# Reshaping a minibinder against a bacterial VOC family protein

The binder covers a stretch of β-sheet and neighbouring loops on its target, a bacterial VOC family protein. Aromatic and other nonpolar side chains make up much of this surface, with histidines and charged residues around them. Nothing here was tested at the bench: the structures and all effects on binding are computational predictions.

Target sequence: MSALTQGTHHIGLTVSMLEESTAFFTQILGWKEVFRKPSYPAVFVSDGSIMLTLWQVKSNHRMEFDRRSNVGLHHLALGVANEETLQQIHQKIADSGLRIEFPPEDVGDGPSKHMMCYEPSGIRVEFLCKGN

Starting binder, 76 residues: LSKEALREVIEEVRRIVKELGGNPEEIAIAVVPLLLRNKVTKEEAEEIKRRVKGDSPAYKELDYILDQYIRYAESQ

Here is the predicted structure of the unmutated complex.
Amino acid sequence: MSALTQGTHHIGLTVSMLEESTAFFTQILGWKEVFRKPSYPAVFVSDGSIMLTLWQVKSNHRMEFDRRSNVGLHHLALGVANEETLQQIHQKIADSGLRIEFPPEDVGDGPSKHMMCYEPSGIRVEFLCKGN
Amino acid sequence: LSKEALREVIEEVRRIVKELGGNPEEIAIAVVPLLLRNKVTKEEAEEIKRRVKGDSPAYKELDYILDQYIRYAESQ
Repeated sequence: MSALTQGTHHIGLTVSMLEESTAFFTQILGWKEVFRKPSYPAVFVSDGSIMLTLWQVKSNHRMEFDRRSNVGLHHLALGVANEETLQQIHQKIADSGLRIEFPPEDVGDGPSKHMMCYEPSGIRVEFLCKGN
Repeated sequence: LSKEALREVIEEVRRIVKELGGNPEEIAIAVVPLLLRNKVTKEEAEEIKRRVKGDSPAYKELDYILDQYIRYAESQ
């Protein structure tokens, strides 16, 4: 029996810094803003393959992202085309001053490579390429 | 899109607005991905806007959604 689903339709993320998180995707990663509505508040972004819906947390009481203590998202992994692109993304994130957990390194013995960072709202984001 | 595929998208938009009309965020969550996954062009989105009309707040939300998507599609 084949899987009953056809991949990811979209992912909704609650973020604490909506404009900064949007810019992470649009300005650093080259994604496009597809939709925004200030009254939600929300911004939808896409790289042509997947869409994220970003929602400004509405409560004055909020919990920070914490993969170790909060049930929910551990990280978001985005595939990238090759090692050259991975290095380009790493340089852009480093230049922006965002937190990098680890720079590009082998996944296990390779040939895949990945890196891990935190986007402006603190959500953990991985970039991964298959080996060349 | 083929003419048949566009008609199916139009009918799905109608269904979304009818079923989710009291929930504007849910309309956006359903319609925006539908347009993206079908690679709806600017011209096709304009056709959807012409074909799916009404006077309720739900239709005003749809108009807003389609206008945002048209701006996005224009930049592609």

Binder helix 2 lies across the target's H9, H10, V34, F35, Y40, F44, M51 and W55, while helix 4 follows the target strand from K32 to K37. Each variant is built on the best design so far and compared with it. Target residues are marked as such; all others belong to the binder.

Variant 1. E25G with E61F is predicted to be strongly deleterious. E25, in helix 2, had rested on target Y40 and W55 and paired with target K58. E61, in helix 4, had formed a salt bridge with target K37 and a hydrogen bond to target Y40. Neither replacement can keep those polar bonds, and no reliable binding pose emerges.

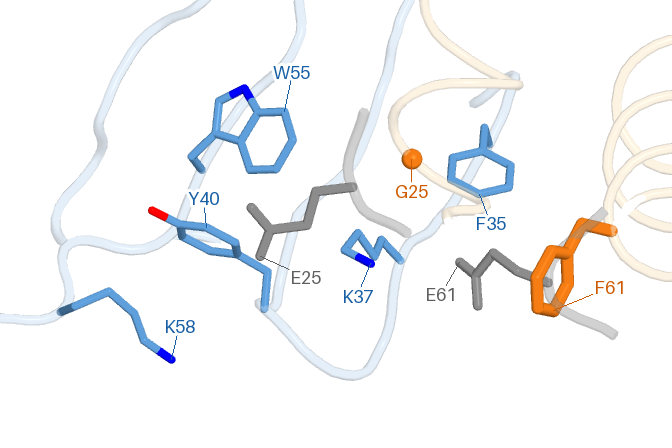
E25G and E61F near target K37, Y40, W55 and K58, with old side chains in gray, new ones in orange and target residues in blue. In every panel, a dashed line is a polar contact in that particular model; a bond that most other predictions lack is treated as absent in the text.

Variant 2. Pairing E25F with R37Q, both in helix 2, is also predicted to be strongly deleterious. Phenylalanine cannot pair with target K58 as E25 did, and glutamine shortens the side chain that lay against target H9. The binder's placement is too uncertain to show which matters more.

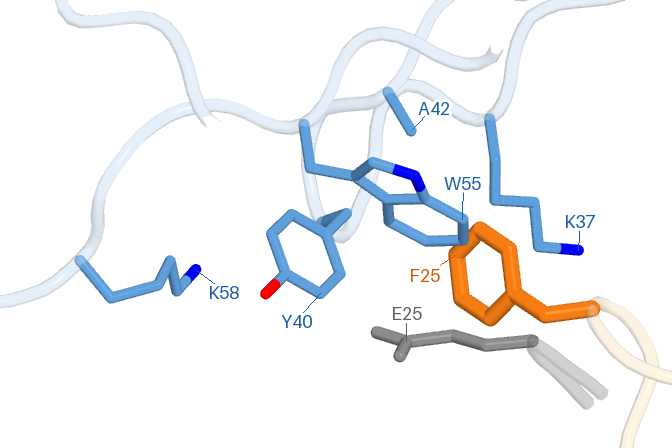
E25F beside target K37, Y40, W55 and K58.

Variant 3. I16L and P33A together are predicted to be beneficial. Position 16, in helix 1, makes no lasting target contact with either side chain. P33 sat against target H9 and M51, which alanine only grazes. I29 gains target F44, while A28 loses target Y40 and R37 loses target H9. Removing a proline may relax helix 2, although either substitution could be responsible. Both are carried forward.

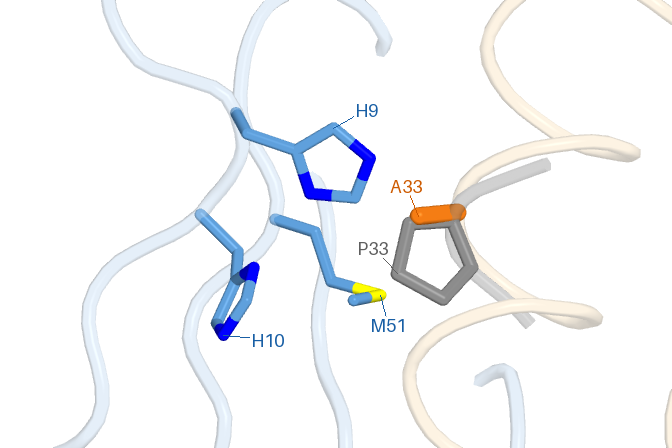
P33A next to target H9, H10 and M51.

Variant 4. For I65F, in helix 4, the prediction is strongly deleterious. Both side chains lie against target F35, but E61 now loses its hydrogen bond to target Y40. The larger, rigid ring may fit poorly here and displace its neighbours.

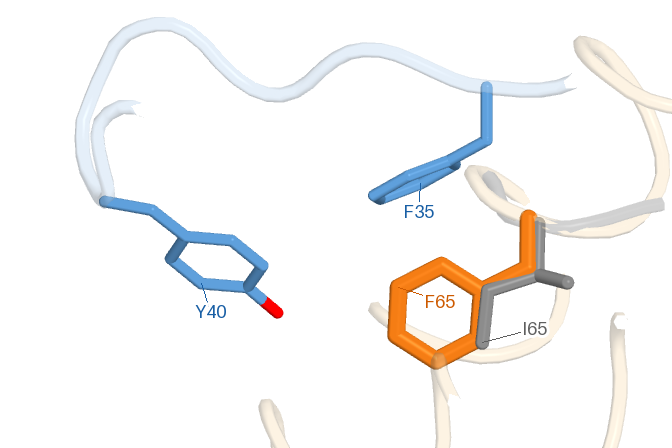
I65F with target F35 and Y40.

Variant 5. The combination of I29L and Q68E is predicted to be neutral, and is not kept. In helix 2, leucine retains target H10 and F44 but loses target W55. In helix 4, glutamate preserves glutamine's contact with target F35 and hydrogen bond to the target R36 backbone, but brings a like charge near target E33. Small gains and losses may cancel.

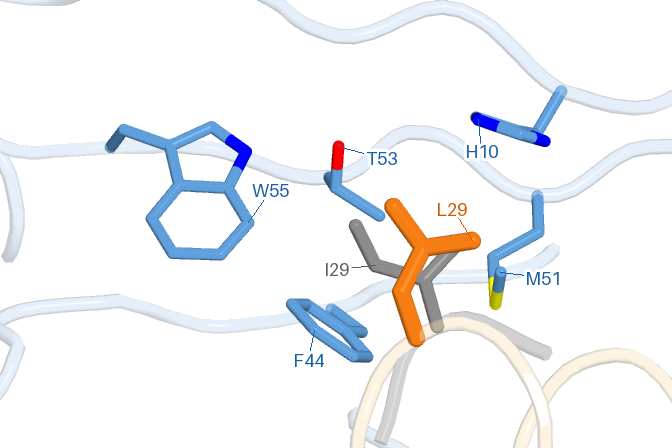
I29L among target H10, F44, M51, T53 and W55.

Variant 6. Y72L, late in helix 4, is predicted to be deleterious. Tyrosine lay over target K32 and V34, whereas leucine touches target E33, V34 and F35. Q76 gains a hydrogen bond to the target E33 backbone, but Q68 loses its bond to the target R36 backbone and Y69 leaves target V34. The ring may help align this helix with the strand.

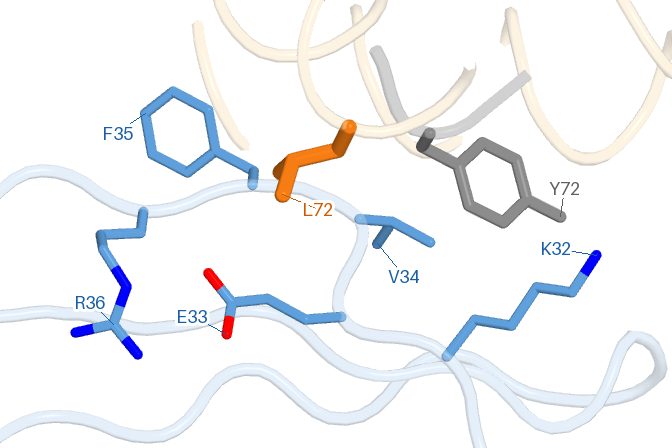
Y72L along target residues K32 to R36.

Variant 7. A deleterious effect is predicted for P24V with Y72T. Valine, in helix 2, keeps the backbone hydrogen bond to target Y40. Threonine trades target K32 for E33, and the same Q68 and Y69 contacts disappear as with leucine. That repetition points to the loss of tyrosine, though P24V may contribute.

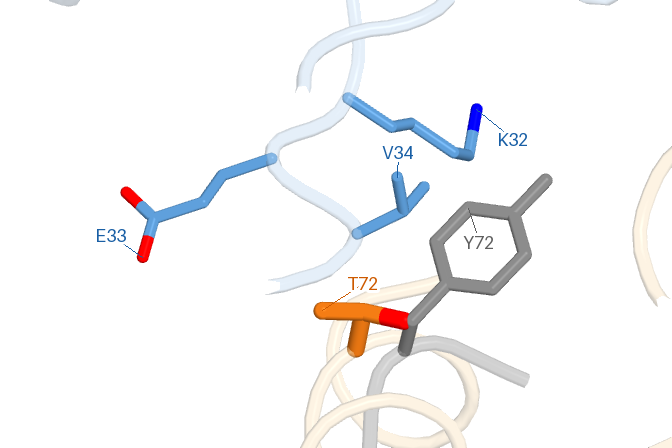
Y72T beside target K32, E33 and V34.

Variant 8. E8A with I29V is predicted to be beneficial. Position 8, in helix 1, stays clear of the target. V29 keeps isoleucine's contacts with target H10, F44 and W55 and adds target T53, while A28 regains target Y40 and R37 regains target H9. A smaller branched side chain may let helix 2 settle closer, but helix-favoring alanine could also help. Both substitutions are carried forward.

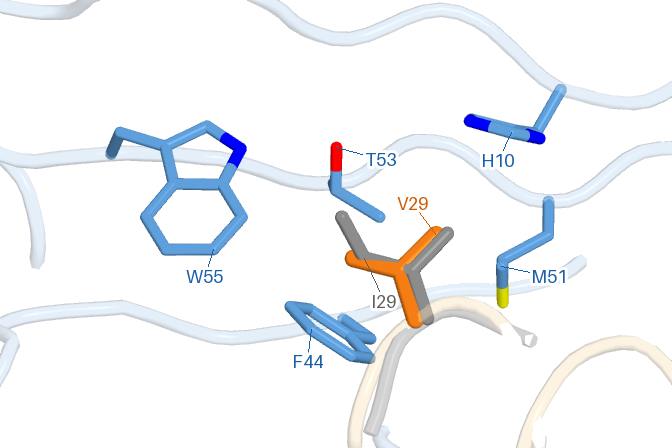
I29V surrounded by target H10, F44, M51, T53 and W55.

Variant 9. On its own, E25F is predicted to be strongly deleterious. The ring touches target Y40 and W55, as glutamate did, and also reaches target K37. However, target Y40 loses both its hydrogen bond to the P24 backbone and its contact with A28, and V29 leaves target T53. Despite new contacts at A33 and L36, the ring appears to unseat the start of helix 2.

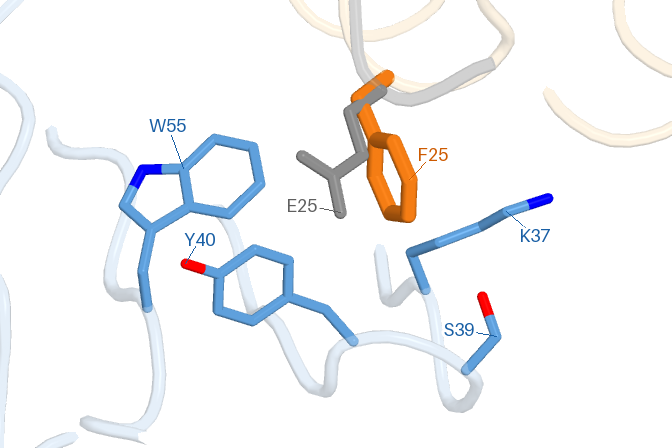
E25F near target K37, S39, Y40 and W55.

Variant 10. A28D and A33I, both in helix 2, are jointly predicted to be deleterious. A28 nestled against target F35, Y40 and F44; aspartate hydrogen-bonds to target Y40 but puts a charge among these rings, which is probably costly. Isoleucine meets target H9 and M51 more fully than alanine, yet E61 loses its packing on target K37 and its hydrogen bond to target Y40.

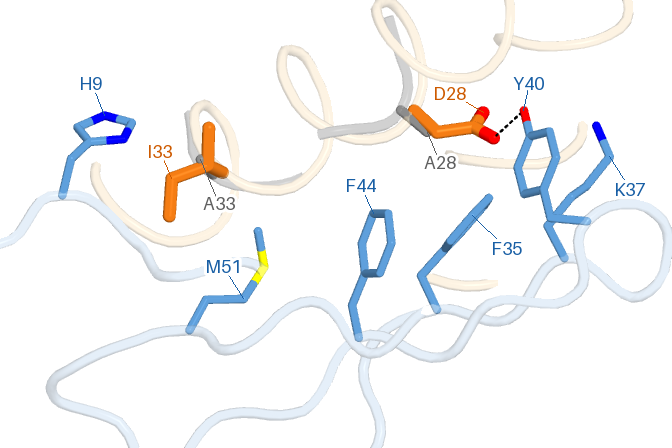
A28D and A33I with target H9, F35, K37, Y40, F44 and M51.

Variant 11. V32T, in helix 2, is predicted to be neutral and is not adopted. Threonine keeps valine's contacts with target V34, F44 and M51, losing only target F35. Its similar size and branched shape probably explain why a hydroxyl is tolerated in this nonpolar patch.

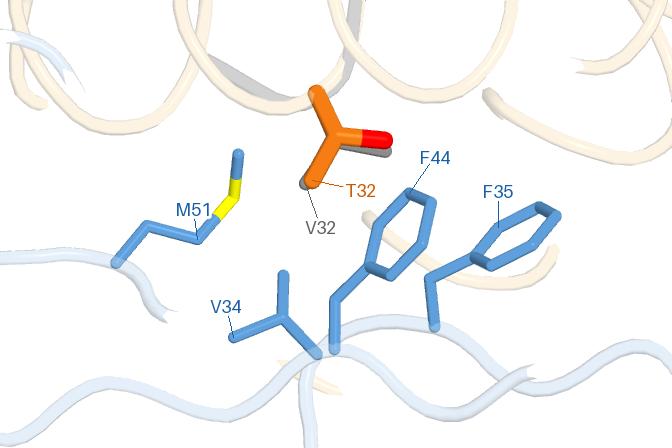
V32T against target V34, F35, F44 and M51.

Variant 12. Combining A28L with V29Y is predicted to be strongly deleterious. These adjacent helix 2 residues had fitted against target H10, F35, Y40, F44, T53 and W55. With both enlarged, the model finds no convincing pose. Crowding is a plausible cause, but it cannot be assigned to either substitution.

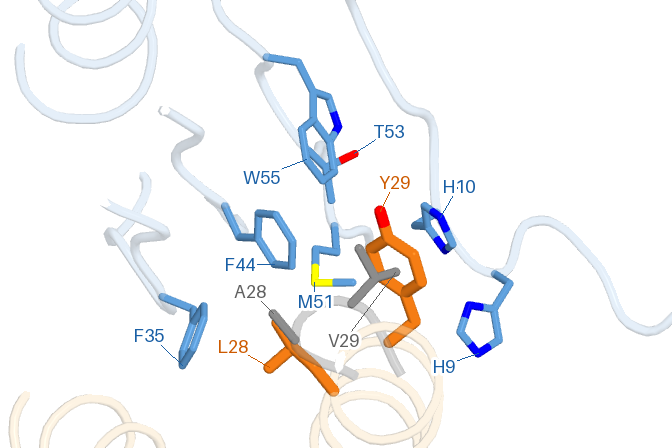
V29Y and A28L facing target H9, H10, F35, F44, M51, T53 and W55.

Variant 13. Y64D, in helix 4, is predicted to be beneficial. Tyrosine lay against target F35 and K37 and hydrogen-bonded to the target R36 backbone. Aspartate gives all this up for a salt bridge with target K37, which also keeps its salt bridge to E61. Charge pairing at this edge apparently outweighs the lost packing. Y64D is carried forward.

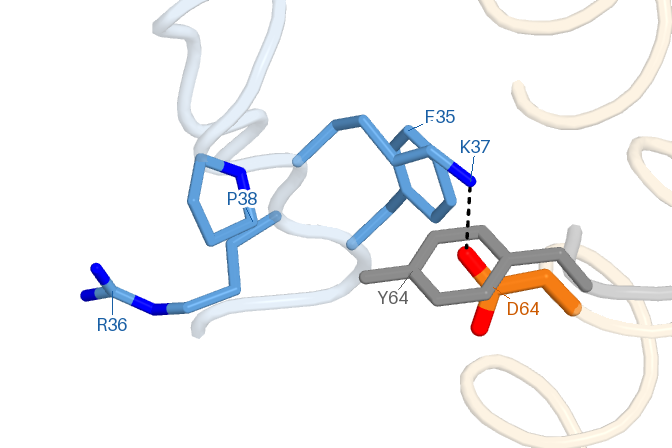
Y64D beside target F35, R36, K37 and P38.

Variant 14. The prediction for V32L with R37Y, both in helix 2, is deleterious. Leucine retains target F35, F44 and M51 but loses target V34, as does Y69. Tyrosine still lies against target H9, without the hydrogen bond that arginine now makes to it. Either the longer side chain at 32 or the ring at 37 may fit poorly.

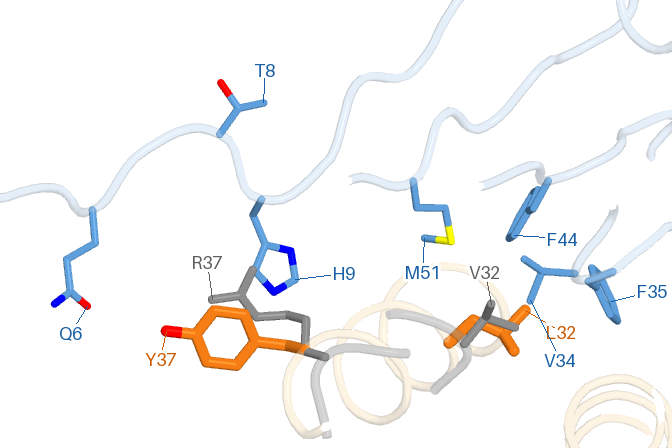
V32L and R37Y near target H9, V34, F35, F44 and M51.

Variant 15. V32T with R37K is predicted to be neutral, so the best design so far stays unchanged. Threonine again loses only target F35, and lysine makes no lasting target contact. Arginine's hydrogen bond to target H9 therefore looks dispensable, and its loss is unlikely to explain the previous variant by itself.

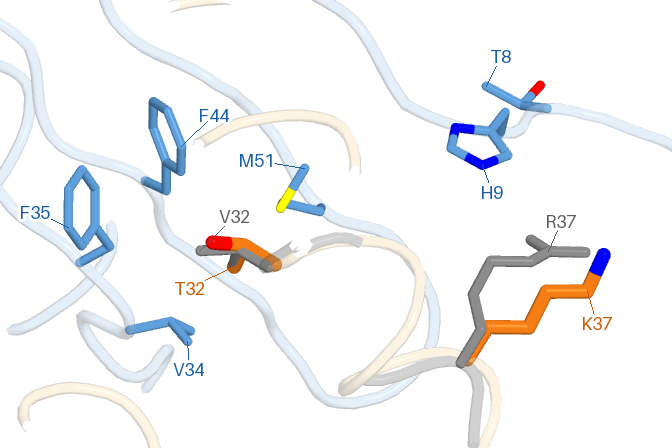
V32T and R37K with target T8, H9, V34, F35, F44 and M51.

Variant 16. A28G with L36Y, both in helix 2, is predicted to be strongly deleterious. Glycine hardly reaches target F35, Y40 and F44, which alanine contacted. Tyrosine keeps leucine's contacts with target S46 and M51 and adds hydrogen bonds to target S46 and the target I50 backbone, but loses target V34. V29 also leaves target H10 and F44, and V32 leaves target V34. The ring may lever the helix away, or glycine may loosen it.

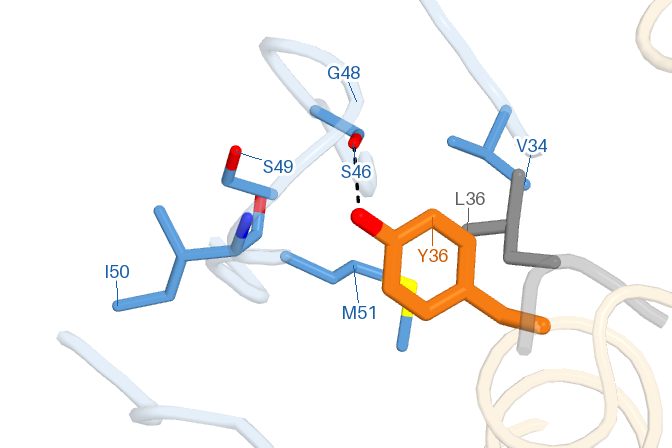
L36Y near target V34, S46, I50 and M51.

The best design overall is variant 13, which carries E8A, I16L, I29V, P33A and Y64D. It is predicted to bind far better than the starting design, and its interface is modelled with confidence.

Final binder: LSKEALRAVIEEVRRLVKELGGNPEEIAVAVVALLLRNKVTKEEAEEIKRRVKGDSPAYKELDDILDQYIRYAESQ

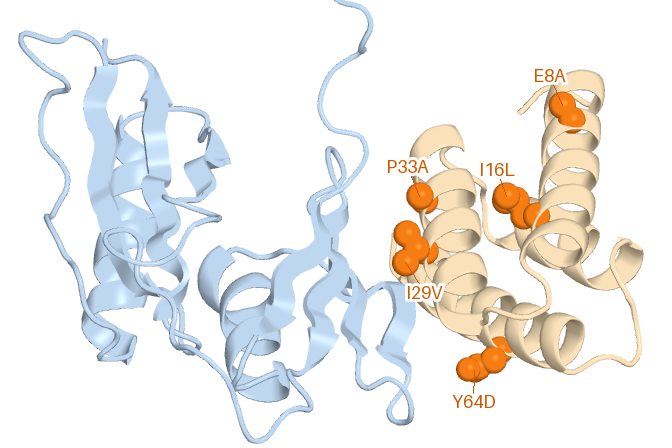
The final complex, with the target in pale blue, the binder in pale orange and side chains that differ from the start as orange spheres.

Against this target, the predictions favor compact side chains where helix 2 crosses the sheet. Alanine at 28 fits against target F35, Y40 and F44, and valine at 29 against target H10, F44 and W55. Valine or threonine suits position 32, and leucine at 36 covers target V34, S46 and M51. Alanine is accommodated at 33 despite making little contact. Much of this evidence comes from paired substitutions, so individual preferences are tentative.

Around that core, the predictions favor acidic residues at 61 and 64 facing target K37, and glutamate at 25 beside target Y40 and W55, with the backbone at 24 bonded to target Y40. Along helix 4, they favor keeping isoleucine at 65 on target F35 and tyrosine at 72 over target K32 and V34, with Q68 and Y69 in contact between them. Position 37 tolerates arginine or lysine. The changes to avoid are phenylalanine at 25 or 65, leucine at 72 and, less certainly, extra bulk or buried charge along the contact face of helix 2, even when these add a hydrogen bond.